A phenylalanine on a short helix sits amid the surface examined here, with an alanine beside it, a proline-containing loop just beyond and a sheet of strands alongside. The target is a BrnT family toxin from Alphaproteobacteria, possibly a single domain of it, and the binder is a nanobody of 120 residues. All structures and outcomes below are computed predictions, and none has been tested by experiment.

Target sequence: MALAAGGGYGDDTHAACPGWLAERICRNNFVVTTRFEWDPAKAASNLRKHGIGFESAVRVFADPFLLTAPDRVEGGELRWKAIGSIGDIAVLLVVHTITERDEDGREIEIVRIISARRADRTERRRYERESRPFRR

Starting nanobody: QVQLQESGGGLVQPGGSLRLSCAASGLTSSLNTMSWYRQAPGKERELVATTFSVGDITQYADSVKGRFTISRDNAKNTVSLQMNSLKPEDTAVYYCNLKALGRRGRYEYWGQGTQVTVSS

In silico complex, binder last:
């Protein structure tokens, strides 16, 4: 599944150039060089298993308090875990990769979402503890 | 290496305005947040406003909503903070922050800070 189908941008700004997810229509100041991608079968499985759509999961990357750490190497590919908030509703743990792809002689960054779930109690407490000094 | 260059701080009377600017050089990642933080004497550094490199996603501390506007020029990797209706409580050192996500992980960079003083 391509980024264009992978959905929109965050949804806190209605107008939107949907940027990273529906990149095809970007206004001047919203042209993106980052693309989010995922396997549609994994997205469907993740939604059934965890109740989290990957379109929502990408919103964690807009969180200024995002925590990230290496997860593991699988198939020669380094995977990352990211813990971040989507609004005030949920703290998620998202497993992803970051790679580069050459398109039209320019390099773009591809963030591939592998899985997403709500953070467990320990993960959420860590996120809140590490972000609390900077919160209002 | 990434460097953040801040400008625009100063002394202003209550109700006045200032515009802070921060330019990032050496940035090789397109996925990042750029933020302004502030720290008043005796207090912890706090987030003031943040903007994301993808889409028009911004976030503000409640204490500054409606008075401060963050804006971003991705072509120049520059973020600005327009501060209107300034109050003595806004007095602080303001820091530019960049958090970039790349193939080797997340990197964080801070500027040196610029003083904003709101004095009656």
């Amino acid at each position: 599944m391509a980024l264009a189908a992978g959905g929109g941008y965050g949804d806190d700004t209605h107008a939107a150039c949907p940027g990273w997810l529906a990149e095809r229509i970007c206004r001047n100041n919203f042209v993106v060089t980052t693309r989010f991608e995922w396997d549609p079968a994994k997205a469907a499985s993740n939604l059934r298993k965890h109740g989290i759509g990957f379109e929502s999961a990408v919103r964690v990357f807009a969180d200024p308090f995002l925590l990230t750490a290496p997860d593991r190497v699988e198939g020669g590919e380094l995977r990352w875990k990211a813990i971040g908030s989507i609004g005030d509703i949920a703290v998620l743990l998202v497993v992803h990769t970051i790679t580069e792809r050459d398109e039209d002689g320019r390099e773009i960054e591809i963030v591939r979402i592998i899985s997403a779930r709500r953070a467990d109690r320990t993960e959420r407490r860590r996120y809140e503890r590490e972000s609390r000094p900077f919160r209002r | 290496q990434v460097q953040l260059q801040e400008s625009g701080g100063g002394l202003v009377q209550p109700g006045g305005s200032l515009r802070l600017s921060c330019a990032a050089s050496g940035l090789t990642s397109s996925l990042n947040t750029m933020s302004w933080y502030r720290q008043a004497p005796g207090k912890e550094r706090e987030l003031v406003a943040t903007t994301f490199s993808v889409g028009d996603i911004t976030q503000y501390a409640d204490s500054v909503k409606g008075r401060f506007t963050i804006s971003r020029d991705n072509a120049k990797n520059t973020v600005s903070l327009q501060m209107n209706s300034l109050k003595p409580e806004d007095t602080a050192v303001y820091y530019c922050n960049l958090k970039a996500l790349g193939r080797r992980g997340r990197y964080e960079y801070w500027g040196q800070g610029t003083q904003v003083t709101v004095s009656s």

Numbering runs sequentially along each chain, without an antibody scheme. At the start, the binder's CDR1 hydrogen-bonds to the target's T33, T34 and E109. CDR2 covers the phenylalanine, F61, and its neighbor A62, while CDR3 reaches the target's strand from I98 to E100. Framework residues meet the target's F65 and F134. Each design mutates the incumbent, the best binder so far, and is compared with it.

## Design 1: N32Y+G55S

In the binder's CDR1, N32 has no stable partner, and G55 in CDR2 only grazes the target's W20. The design scores far below the incumbent and yields no reliable bound structure. Such sparse contacts do not explain the loss, though glycine may allow a loop conformation that serine disfavors.

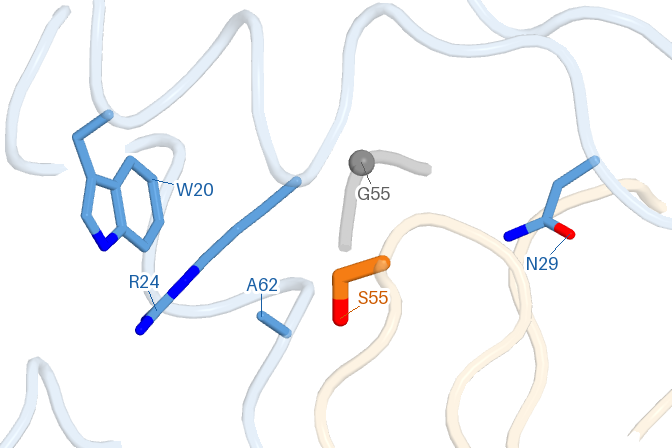
G55S is shown with the target's W20, R24, N29 and A62, with the old side chain gray, the new one orange and target residues blue. Dashes in these pictures mark polar contacts in a single prediction; a bond that most other predictions lack is treated as absent in the text.

## Design 2: V54G+L101I

V54 in CDR2 rests on the target's W20 and T34, and L101 in CDR3 lies against its F61 and I98. Predicted binding is greatly reduced, and the nanobody finds no convincing placement. Glycine removes one hydrophobic contact while isoleucine reshapes another by branching closer to the backbone. Either could be responsible.

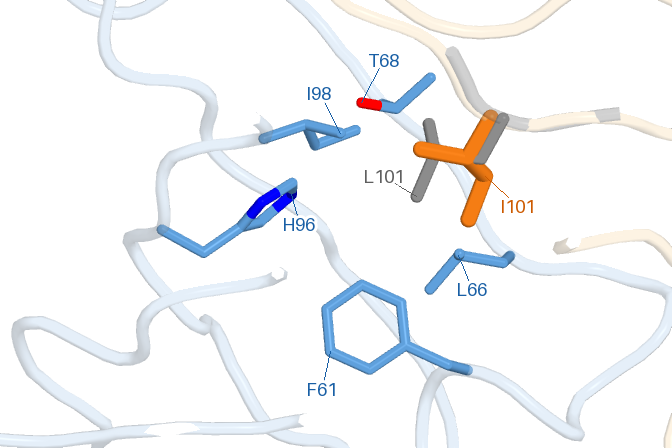
L101I is overlaid on the earlier pose beside the target's F61, H96 and I98.

## Design 3: S35M+R103W

S35 in CDR1 brushes the target's P64. R103 in CDR3 lies along the target's I98, T99 and E100, forming a salt bridge with the last. This pair scores far below the incumbent, with no dependable model of the complex. Tryptophan cannot supply the salt bridge, and methionine may crowd a space suited to serine.

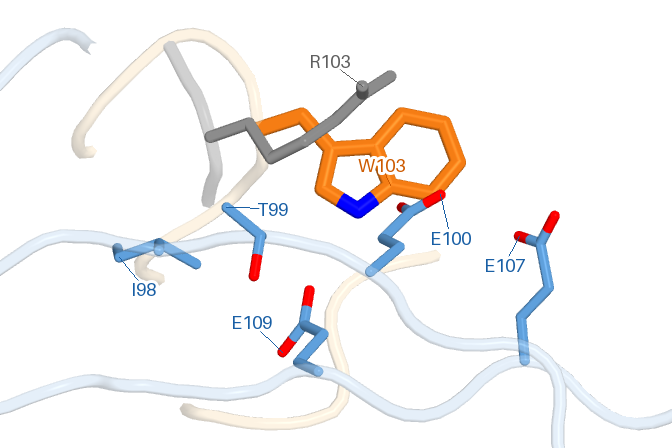
R103W is overlaid on the earlier pose near the target's I98, T99 and E100.

## Design 4: I57T+R103P

I57 in CDR2 covers the target's A62, and R103 pairs with its E100. Again predicted binding is sharply reduced and the binding mode is uncertain. Threonine makes a nonpolar contact more polar, while proline removes a charge and constrains CDR3. Their effects cannot be separated here.

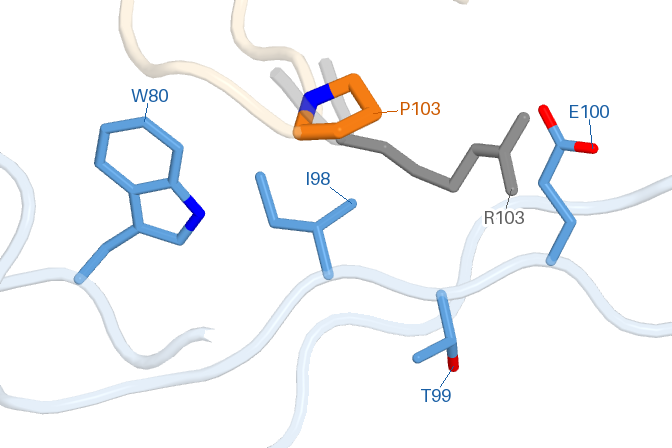
R103P is overlaid on the earlier pose with the target's W80, I98, T99 and E100.

## Design 5: K99R+G102Y

Both positions belong to CDR3, where K99 donates a hydrogen bond to the backbone of the target's P64 and G102 skims its I98. The result scores far below the incumbent and gives no trustworthy pose. Arginine keeps the charge but may not fit the lysine's bonding geometry, and tyrosine adds considerable bulk to the loop.

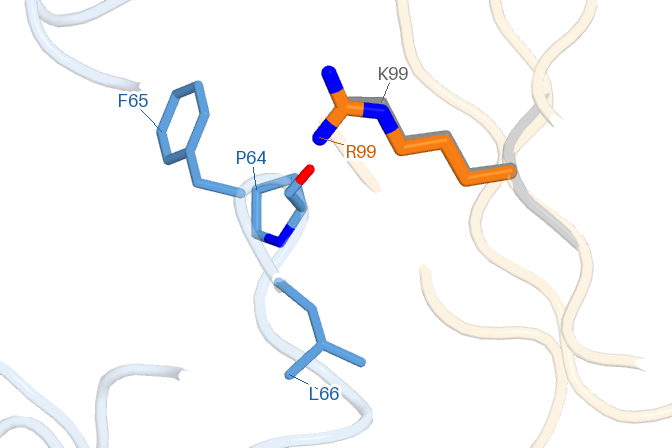
K99R is overlaid on the earlier pose beside the target's P64, F65 and L66.

## Design 6: S30V+L101T

S30 in CDR1 hydrogen-bonds to the target's T33, T34 and E109, and L101 contacts its F61 and I98. Predicted binding is much reduced, with no well-defined complex, so the starting nanobody remains the incumbent. Both mutations plausibly mismatch their surroundings: valine lacks a hydroxyl for the polar strand edge, and threonine brings one to a hydrophobic patch.

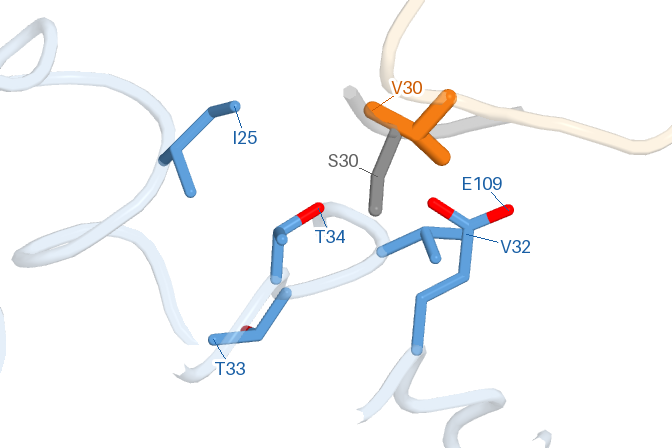
S30V is shown among the target's V32, T33, T34 and E109.

## Design 7: N32Y+V54I

N32 has no lasting contact, whereas V54 touches the target's W20 and T34. The design scores far above the incumbent and replaces it, carrying both mutations forward. I54 now packs against the target's T34 and F36, while Y32 has no steady partner in this model. The binder's S29 and L31 lose their hydrogen bonds to the target's E109. Isoleucine's extra carbon probably helps it reach the aromatic ring, although a contribution from tyrosine cannot be excluded.

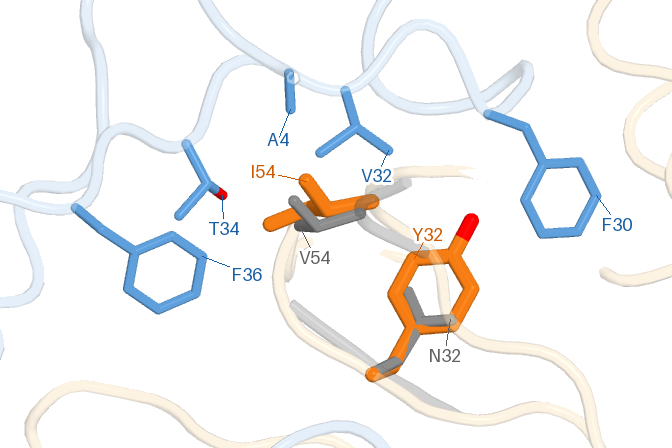
V54I and N32Y are shown with the old binder overlaid on the new pose, near the target's V32, T34 and F36.

## Design 8: G55L+R106Q

G55 now has no steady contact, and R106 in CDR3 leans on the target's L66 and T68. Predicted binding is improved, making this the incumbent with both mutations retained. Q106 hydrogen-bonds to the L66 backbone and still meets T68, while L55 lightly touches the target's V58. The binder's I57 gains contact with the target's R59, and K99 loses its packing against the target's P64. The amide's new backbone bond is a plausible source of the gain, but leucine may contribute too.

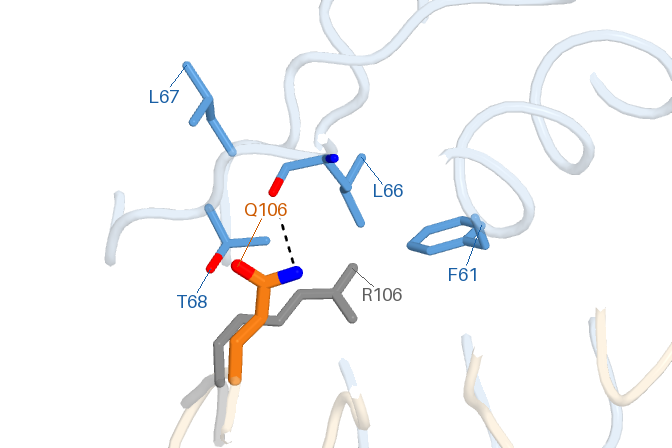
R106Q is shown beside the target's L66, L67 and T68.

## Design 9: F52N+G102H

F52 in CDR2 packs against the target's F61 and A62, and G102 glances off its I98. Predicted binding is essentially unchanged, so the incumbent stays. N52 hydrogen-bonds to the F61 backbone and keeps the A62 contact, while H102 only skims the target's I98 and E109. The pose shifts, bringing the binder's L31 onto the target's F36 and F61, and L55 onto F36. In exchange, I54 leaves F36 and Q106 leaves the target's T68. The new interactions appear to offset those lost.

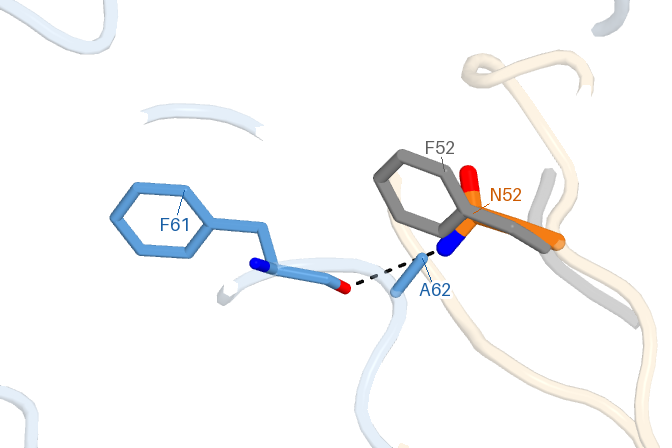
F52N is shown with the target's F61 and A62.

## Design 10: I57F+R103I

I57 spans the target's R59 and A62, and R103 runs along its I98 to E100 strand. This design scores below the incumbent. F57 and I103 keep the same packing partners, but the salt bridge to E100 is gone. Nonpolar contact alone seems a poor substitute for that charge pair, though phenylalanine may also carry a cost.

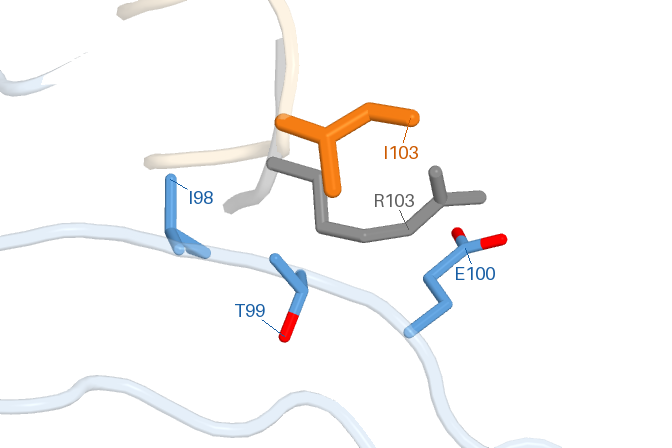
R103I is shown against the target's I98, T99 and E100.

## Design 11: I54L+L55P

In CDR2, I54 rests on the target's F36 and L55 grazes its V58. Predicted binding is reduced. L54 still reaches F36, but P55 has no stable contact and the pose moves. The binder's I57 leaves the target's R59, while framework E46 gains a salt bridge to the target's R136. Proline may distort CDR2, or leucine may fit less closely than isoleucine.

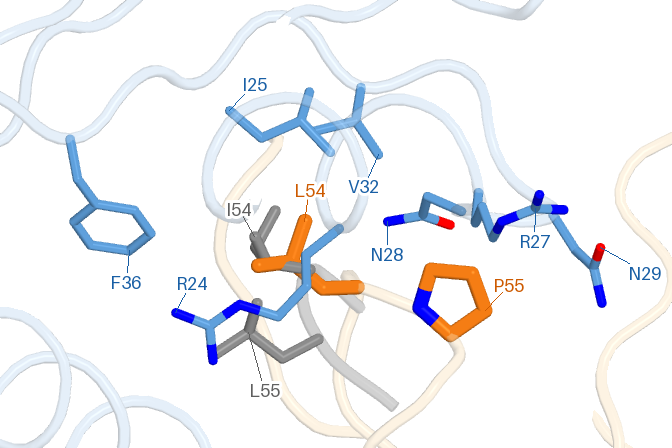
I54L and L55P are shown near the target's R27, N29, V32 and F36.

## Design 12: T33S+R103D

The binder's T33 in CDR1 packs on the target's A62, and R103 pairs with the target's E100. The design scores far below the incumbent. Lacking threonine's methyl group, S33 makes only faint contact with the target's A62 and P64, and D103 puts a negative charge close to E100. Turning attraction into repulsion is the likely main cost, with looser packing perhaps adding to it.

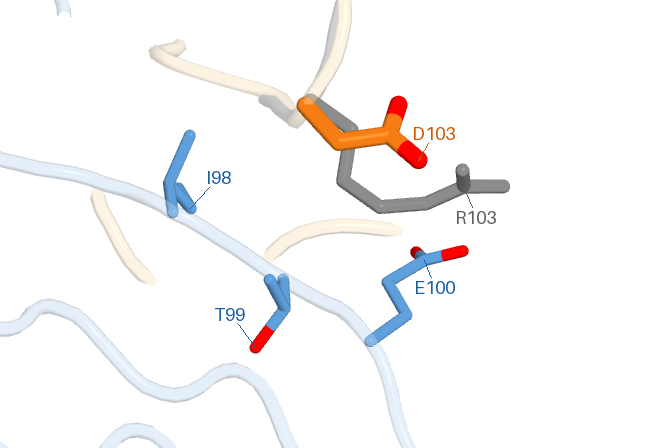
R103D is shown beside the target's I98, T99 and E100.

## Design 13: G26L+S29T

In CDR1, G26 has no steady partner and S29 just reaches the target's V32 and E109. The design scores about level with the incumbent and is not kept. The pose shifts and T29 hydrogen-bonds to E109, while L26 remains unengaged. An exposed hydrogen bond may add little because water can satisfy the same groups.

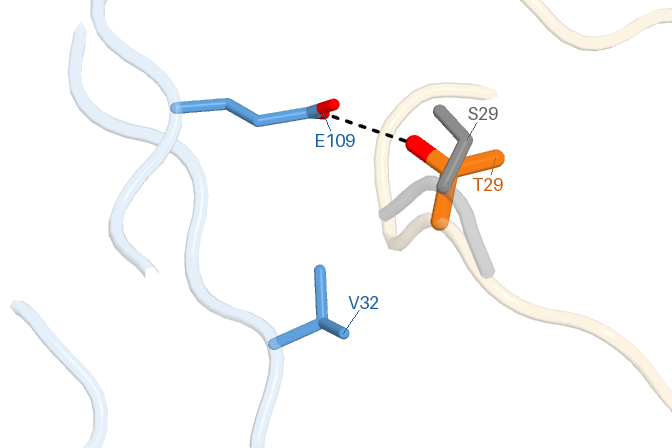
S29T is shown with the target's V32 and E109.

## Design 14: I57F+R104Y

I57 contacts the target's R59 and A62, while R104 in CDR3 brushes its W80. Predicted binding is reduced. F57 holds A62 but loses R59 in this model, and Y104 remains marginal to W80. Both designs containing F57 score below the incumbent, suggesting that a rigid ring suits this helix less well than isoleucine, though neither tests it alone.

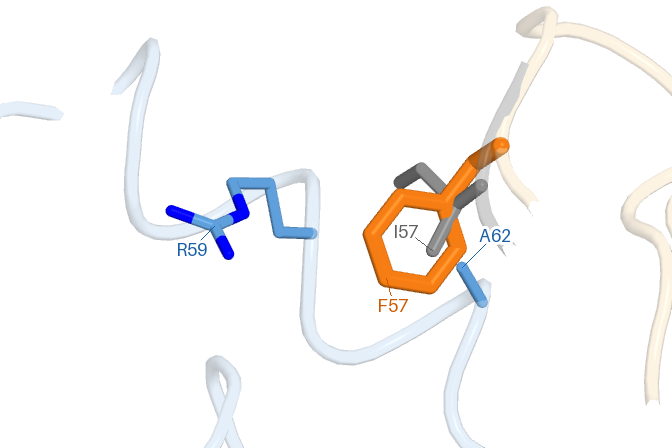
I57F is shown with the target's R59 and A62.

## Design 15: L55S+Q106R

L55 lightly contacts the target's V58, and Q106 bonds to its L66 backbone and touches its T68. The design scores far below the incumbent, with no reliable placement. Restoring arginine leaves a sequence that differs from design 7 only by serine in place of glycine at position 55. That comparison points to serine, also present in design 1, although the contacts do not reveal why it is unfavorable.

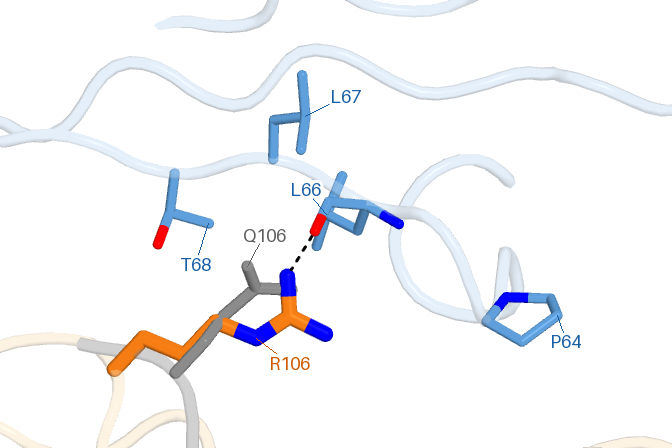
Q106R is shown near the target's P64, L66, L67 and T68.

## Design 16: L31V+F52V

L31 in CDR1 loosely borders the target's T34, F36, F61 and V111, and F52 covers its F61 and A62. Predicted binding is heavily reduced, and no credible complex emerges. Shortening both side chains may leave a gap around F61. Unlike the asparagine of design 9, valine has no side-chain hydrogen bond to offer in compensation.

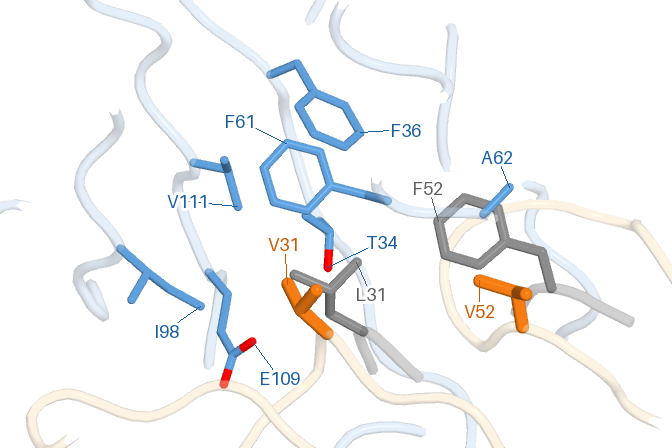
L31V and F52V are shown among the target's T34, F36, F61, A62 and V111.

## Design 17: F52L+R103P

F52 sits on the target's F61 and A62, and R103 extends along its I98, T99 and E100. This combination scores below the incumbent. L52 preserves both contacts, but P103 touches only E100 and forms no salt bridge. The binder's S29 gains a hydrogen bond to the target's E109, and L31 packs onto F61. These gains apparently cannot make up for the missing arginine, though leucine may share the cost.

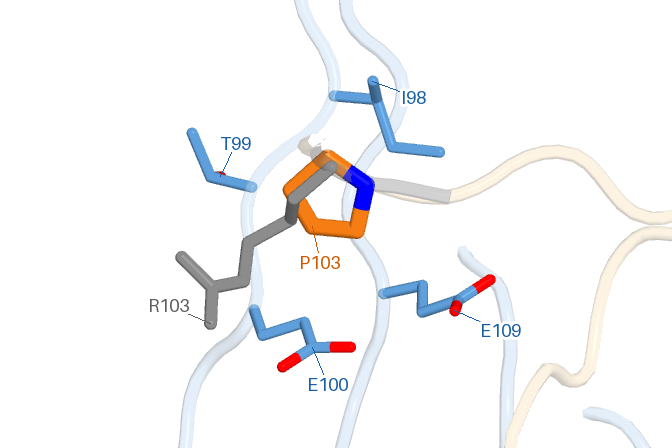
R103P is shown with the target's I98, T99, E100 and E109.

## Design 18: S30P+K99D

S30 hydrogen-bonds to both the side chain and backbone of the target's T34, and K99 bonds to the backbone of its P64. Predicted binding is drastically reduced, leaving the pose unresolved. Proline has neither a hydroxyl nor a backbone NH, and aspartate cannot normally donate to a carbonyl, so two polar anchors are probably lost together.

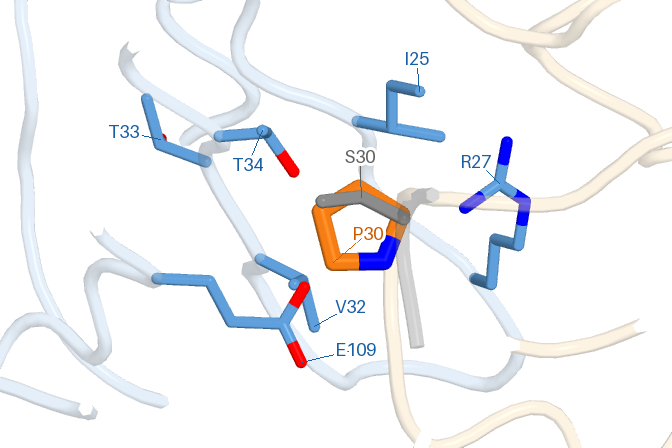
S30P is overlaid on the earlier pose near the target's V32, T33, T34 and E109.

## What the predictions favor

Design 8 is the best overall. It carries N32Y+V54I+G55L+R106Q and scores far above the starting nanobody, with a confidently predicted interface. In this final model, Y32 also packs against and hydrogen-bonds to the target's R27.

Final nanobody: QVQLQESGGGLVQPGGSLRLSCAASGLTSSLYTMSWYRQAPGKERELVATTFSILDITQYADSVKGRFTISRDNAKNTVSLQMNSLKPEDTAVYYCNLKALGRRGQYEYWGQGTQVTVSS

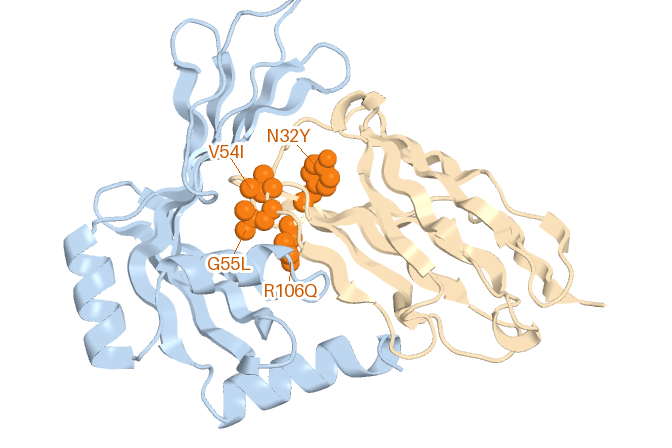
The whole final complex shows the target in pale blue and the binder in pale orange, with side chains that differ from the start as orange spheres.

The predictions favor a hydrophobic center on the binder: F52 and L101 around the target's F61, I54 against its F36, and T33 and I57 over its A62. Asparagine is a possible alternative at 52, where it bonds to the target's backbone. Binder T50 meets the target's P64, while framework Y37 and L47 hold its F134 and F65.

Around that center, the favored polar groups are a serine at binder position 30 for the target's T34, a lysine at 99 for its P64 backbone and a glutamine at 106 for its L66 backbone. Arginine at 103 supplies both a long packing surface and a positive charge for the target's E100, and every design that replaces it scores lower.

Since the mutations come in pairs, most individual effects remain inferences. The predictions argue most clearly against a negative charge at binder position 103 and serine at 55. They also discourage proline at 30, 55 or 103, an aromatic ring at 57, and stripping nonpolar bulk from the contacts with the target's F36 and F61 without a compensating bond.